The target was a nuclear transport factor 2 family protein from Bacteroidota.

Target sequence: MRKIFVFASGCVILLACNNQQKSETDTKMASGTDSSSTKPQSEFADARYTDMGKKMQAQFESGDMDGWMINFADTAIYNWSAGDSLVGKKAIMDYWKNRRTNVIDSIKFTNDIWLPLKVNTPQRGPDVPGVWLLSWYQVNAKYKNGKKLGFWVHSDYHYNKDDKIDRVVQYIDRAPINAALGTK

Starting minibinder: MDEEFRKITIRLDDDDPRNGGFKGAEELTSDFYITDDHAYVYIELKNKDGEKIVFFDLDLKRRR

Here is the predicted structure of the unmutated complex.
Amino acid sequence: MRKIFVFASGCVILLACNNQQKSETDTKMASGTDSSSTKPQSEFADARYTDMGKKMQAQFESGDMDGWMINFADTAIYNWSAGDSLVGKKAIMDYWKNRRTNVIDSIKFTNDIWLPLKVNTPQRGPDVPGVWLLSWYQVNAKYKNGKKLGFWVHSDYHYNKDDKIDRVVQYIDRAPINAALGTK
Amino acid sequence: MDEEFRKITIRLDDDDPRNGGFKGAEELTSDFYITDDHAYVYIELKNKDGEKIVFFDLDLKRRR
């Protein structure tokens, strides 16, 4: 059997681009058609957002949950890749303060990679326009039951105009964590 | 130094997150190269049928 066949036929000769060949740039140069839609899909955001992200991680590592929570807007939503979420700053604080205090014995974030972006045109998924701080990092956690785990996480933080986090999207495999803790 | 390509794959929860958030998702794959003045990032999450649920494709160069 041969897979040879294929791509050649995929090309429909009749490219509709025929009309685009017409190029309407004939005389409208005076119209200021700078194409106001020239903004790139994304741009670099200020490097200070990386510093803010690293500080937030240090707060979590040291157990400074009050300091950690200052980073969030009152309306913040924390979304996990599994589809569940925490809605509002209070829910985020109640969950993570309890977990950091009563479930996690010690935690370190290593091999962290940060990318601050200004998103102008979303692509596909949970991104909205604005400043997103993208992060990849390893978690090394010891739980109060004595179990230890290490794993990668991808977390994205959206900042509002007051430089508070109003959205988190966190991609994580919680199955081994749940198994280690004897929870669902 | 910061010129190293990275690929990080994160397996997602075994529960069925596809009903709520990222339908049909099995793995998040991130392939990237980030320096002080260049960011290439490709992030992809596919469902079990091969459809991209999350997709982010970026190639930025800081101007001088």

Every structure and every change in binding here was predicted by computation, and none was confirmed by measurement.

## Variant 1: R62F

Binding with R62F was predicted to worsen sharply. The binder's R62, in a loop near its end, had rested against the target's F44. Phenylalanine might seem a natural partner there, but the variant could not be placed reliably on the target, so we have no contacts to explain the loss. R62 stayed.

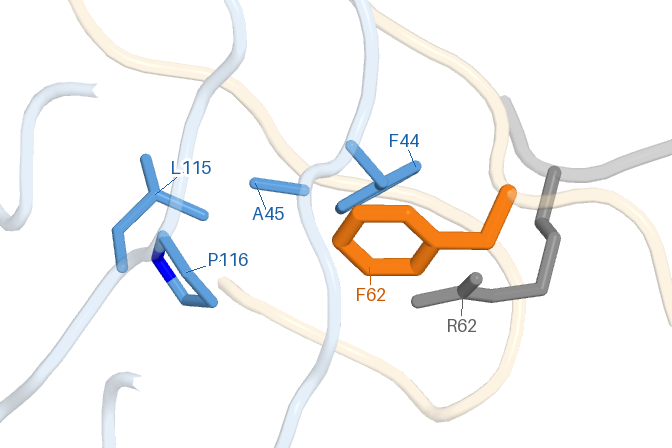
R62F laid onto the earlier design's pose, with the old side chain gray, the new one orange, and target residues F44, A45, L115 and P116 blue. Here and below, any dashes link polar atoms that lie close in one sampled model; some don't hold up in repeat predictions, and the text doesn't count them.

## Variant 2: D59E

Following D59E, predicted binding was enhanced. On the binder's fourth strand, D59 had no stable partner, whereas glutamate reached the target's F7. The extra length may have helped, although the binder also shifted, and its K52 and F55 lost backbone hydrogen bonds to the target's R124. This became the best design so far.

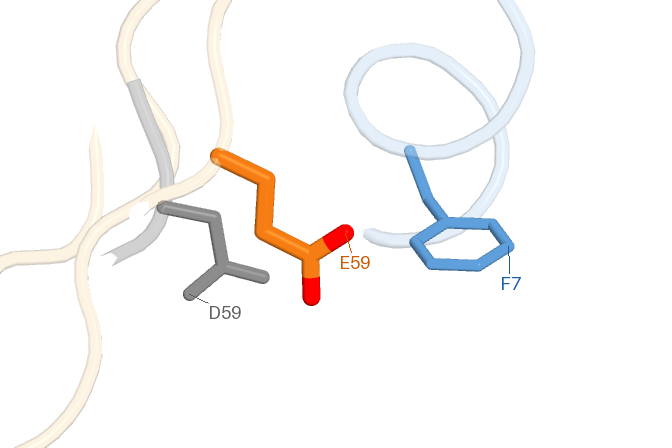
D59E beside the target's F7.

## Variant 3: D31F/F55L

Next came D31F/F55L, and the binder's computed hold tightened. Position 31, on the second strand, made no lasting target contact before or after. On the fourth strand, F55 had lain against the target's P126 and Y171; leucine kept Y171, met R124 and formed a backbone hydrogen bond with G125.

The binder shifted, bringing its F56 onto G125 and P126 while its F22 left P126 and Y171. Perhaps the smaller leucine let the strand settle, but neither mutation was tested alone. Both were carried forward.

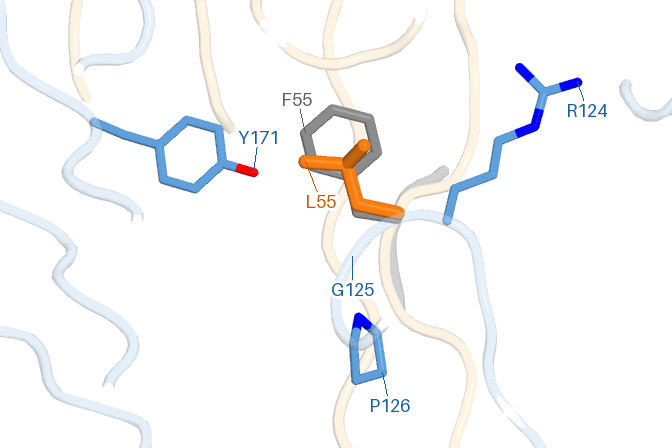
F55L with the target's R124, G125, P126 and Y171.

## Variant 4: D14G

With D14G present, the binder's hold was expected to stay about the same. This loop aspartate had only grazed the target's S81 and A82, and glycine still brushed A82. In this design there was apparently little to lose. D14 was retained.

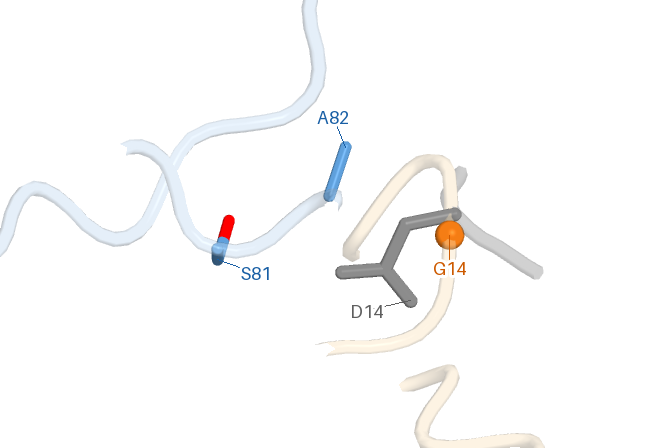
D14G near the target's S81 and A82.

## Variant 5: R18Y/I43V

Binding with R18Y/I43V held roughly steady in the prediction. The binder's loop residue R18 had contacted the target's N79 and G83. In a shifted pose, tyrosine kept N79, met V169 and hydrogen-bonded to D127, R167 and the S81 backbone. Meanwhile, shortening the third strand's I43 lost the target's H154 and left only a glancing contact with W136. Gain and loss may have cancelled, and neither mutation was kept.

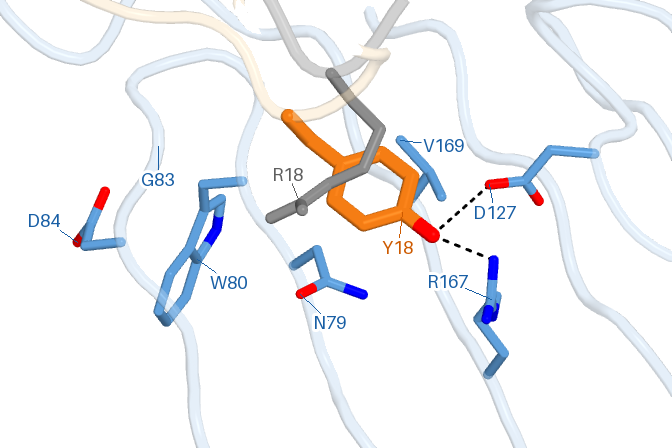
R18Y among target residues including N79, G83, D127, R167 and V169.

## Variant 6: P17Y

Following P17Y, modelled binding was enhanced. The loop proline had no consistent target contact. Tyrosine lay against the target's S81 and Y171 and hydrogen-bonded to the latter, suggesting that a ring with a polar tip suited this spot. As the binder shifted, its R18 gained contact with S81 and a salt bridge to the target's D127, though it also approached the positively charged R167. This became the best design so far.

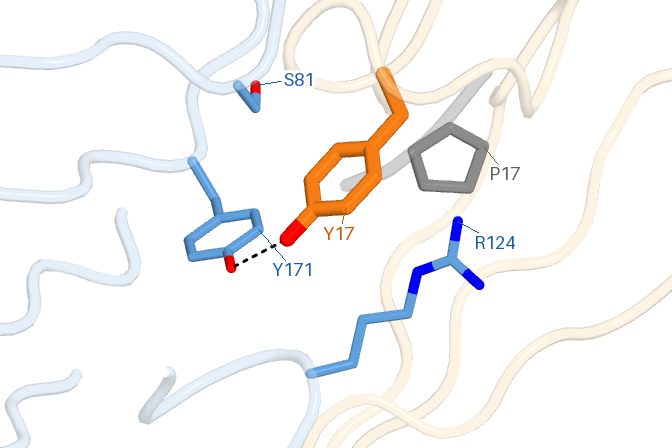
P17Y with the target's S81, R124 and Y171.

## Variant 7: D13E/D14E

For D13E/D14E, the predicted effect was a looser hold. The binder's D13 had only skimmed the target's D173 and A175; glutamate reached A82 and formed a salt bridge with R174, albeit near the acidic D173.

But notice D14, which by now hydrogen-bonded to the target's S81 and A82. Glutamate lost those bonds, and the binder's Y17 let go of Y171. The longer side chain may have disturbed the loop, though the paired mutations leave the cause open. Both aspartates stayed.

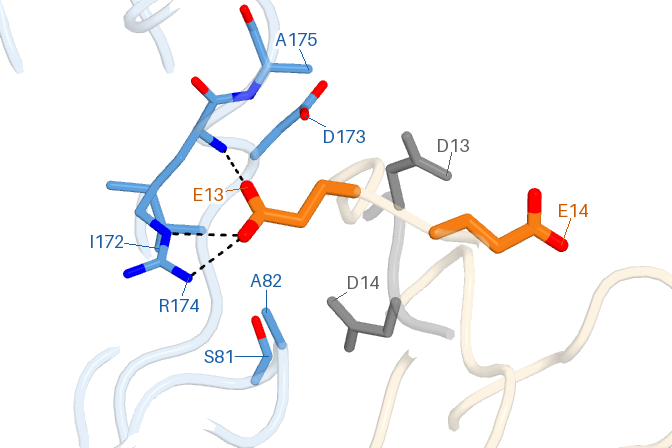
D13E/D14E near the target's S81, A82, D173, R174 and A175.

## Variant 8: F5Q

With F5Q present, the hold was expected to loosen. The binder's F5, in its opening loop, had no regular partner, while glutamine touched the target's own F5. Elsewhere, the binder's R18 lost its contacts with the target's S81. The new local contact did not explain the decline, and the mutation was dropped.

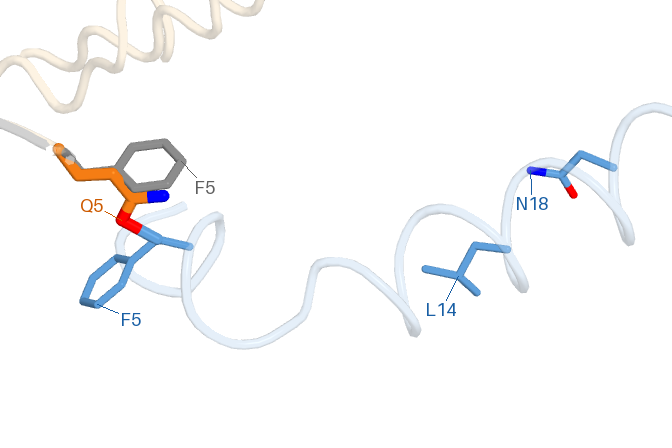
The binder's F5Q near the target's F5, L14 and N18.

## Variant 9: S30K

Binding with S30K was computed to worsen greatly. On the second strand, S30 had nestled against the target's W136 and hydrogen-bonded to it. Lysine did neither, and the binder shifted, pulling its L28 off the target's Y171. A long, charged side chain probably could not fit where the small hydroxyl had. Serine remained.

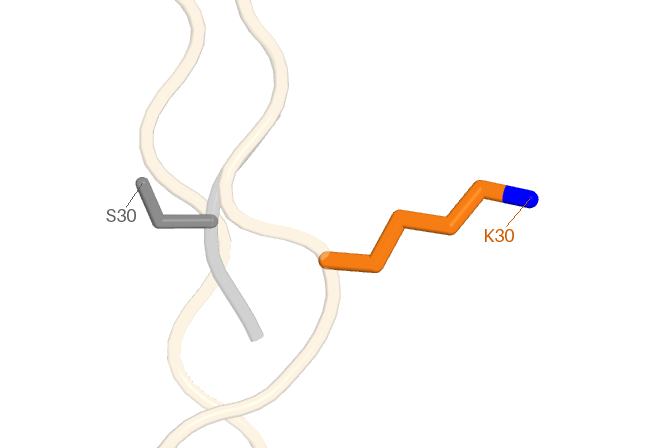
S30K with the old binder laid onto the new pose, and no target residue close enough to draw.

## Variant 10: Y17N

Following Y17N, predicted binding was reduced. Asparagine kept none of the tyrosine's contacts with the target's S81 and Y171. The binder moved, and its R18 lost S81 and the salt bridge to the target's D127. Like proline before it, asparagine seemed to lack the reach of the aromatic ring. Y17 stayed.

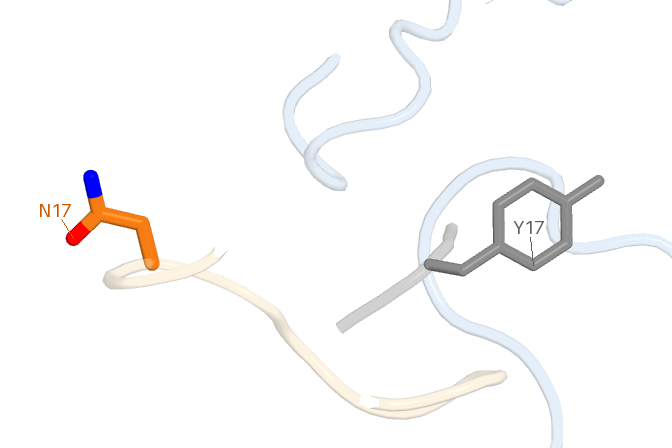
Y17N with the old binder laid onto the new pose, and no target residue close enough to draw.

## Variant 11: D57W

Then came D57W, and the modelled hold was looser. On the fourth strand, D57 had hydrogen-bonded through its backbone to the target's Q123. Tryptophan preserved that bond and added one to Q41, but the binder shifted, and its R18 and N19 lost hydrogen bonds to the target's S81 and G83. Those distant losses may have outweighed the gain. We kept D57.

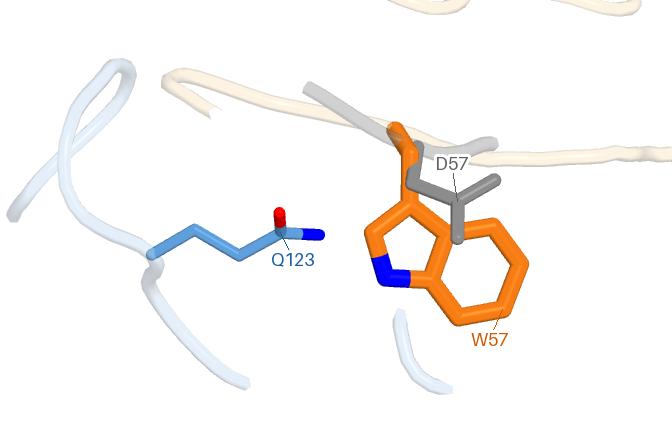
D57W near the target's Q123, with the old binder laid onto the new pose.

## Variant 12: L60E

With L60E present, the hold was expected to loosen drastically. The fourth strand's L60 had fitted against the target's S42, E43, F44 and L117. In a shifted pose, glutamate retained only E43 and F44. Putting a charge on a largely greasy patch, next to another acid, was probably costly. Leucine stayed.

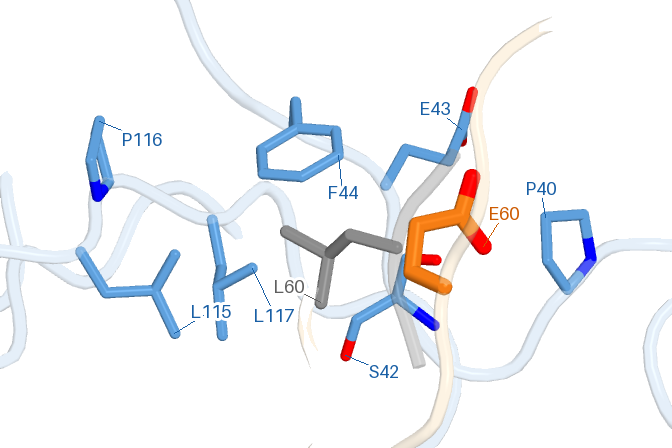
L60E among target residues including S42, E43, F44 and L117.

## Variant 13: E59M

Binding with E59M was predicted to worsen. In the best design so far, the binder's E59 formed a salt bridge with the target's R2; methionine found no stable partner. Recall that aspartate had found none either, so both length and charge seemed to matter. E59 was retained.

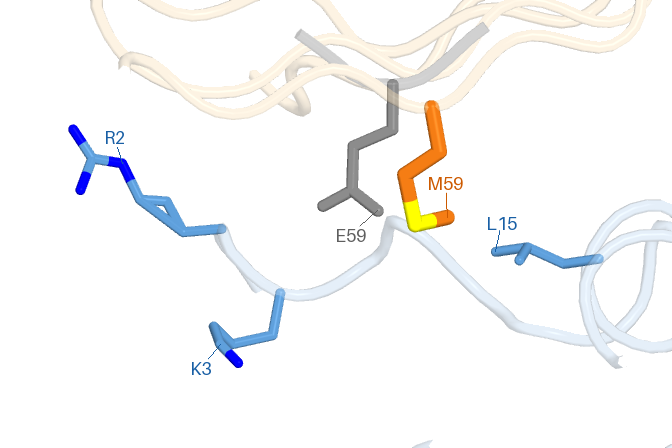
E59M near the target's R2, K3 and L15.

## Variant 14: L28V/D57Q

Following L28V/D57Q, computed binding was reduced. The second strand's L28 had spanned the target's H154 and Y171, whereas valine reached only Y171. Glutamine at 57 kept the backbone bond to the target's Q123, and the binder shifted. Lost hydrophobic contact was a plausible cause, but the earlier substitution at 57 had also fared worse, so either mutation could have contributed. Neither was kept.

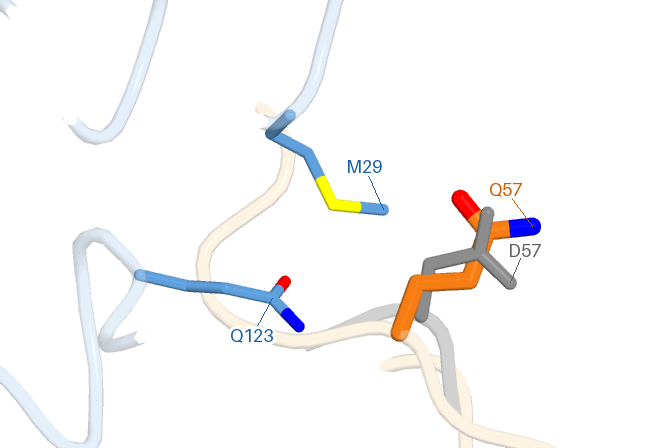
D57Q near the target's M29 and Q123, with the old binder laid onto the new pose.

## Variant 15: I8W/I53D

For I8W/I53D, the predicted effect was a far looser hold. On the first strand, I8 had touched the target's W136 and W152, and tryptophan added Y137 and V153. On the fourth, aspartate lost I53's contact with the target's R124 and formed no salt bridge in return. The binder shifted, and its Y17 and R18 lost hydrogen bonds. Added bulk, lost hydrophobic contact or both could have been responsible. The pair was discarded.

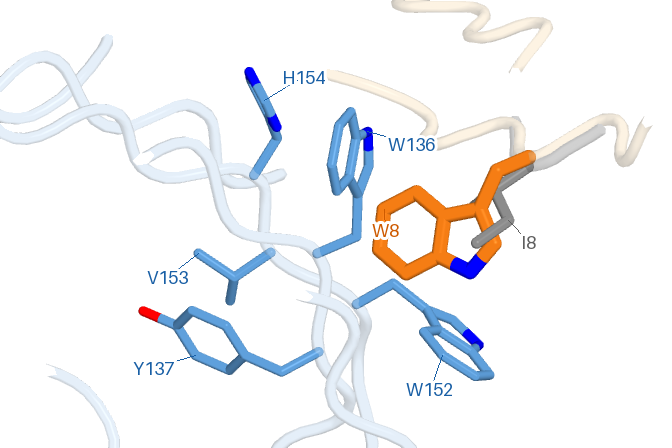
I8W near the target's W136, Y137, W152, V153 and H154, with the old binder laid onto the new pose.

## What the predictions favored

The best design overall carried P17Y/D31F/F55L/D59E. It had a confidently modelled interface and was predicted to bind far better than the start.

Final sequence: MDEEFRKITIRLDDDDYRNGGFKGAEELTSFFYITDDHAYVYIELKNKDGEKIVLFDLELKRRR

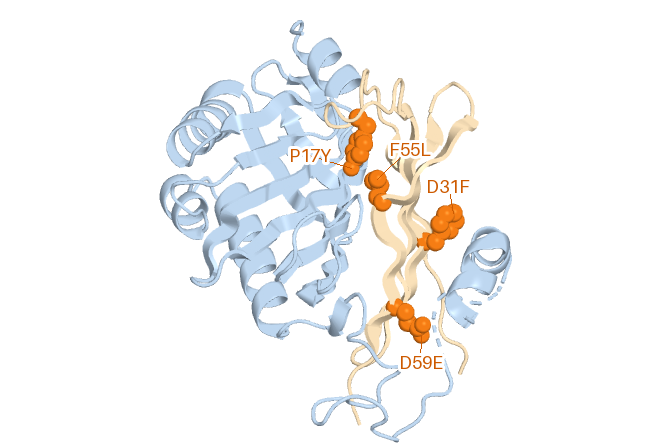
The final complex, with the target pale blue, the binder pale orange and side chains that differ from the start as orange spheres.

So what did this target want? The predictions favored a hydrophobic sheet face, with the binder's I8, I10, L28, F32, V41 and I43 covering the target's W136, W152 and H154, and its I34, A39, L58 and L60 covering F44, L115 and L117. Many of these positions were never varied. Within that face, position 30 did best with a small hydroxyl against W136.

Around it, the models favored the binder's Y17 against the target's Y171, supported by D14 and R18 at S81, and backbone bonds from L55 and D57 to the target's G125 and Q123. They also preferred glutamate at 59, within reach of the target's R2, and arginine over phenylalanine at 62.

Above all, they argued against new charges at binder positions 30 and 60, and against trusting an added contact when the loop at 14 to 19 lost its hydrogen bonds in exchange.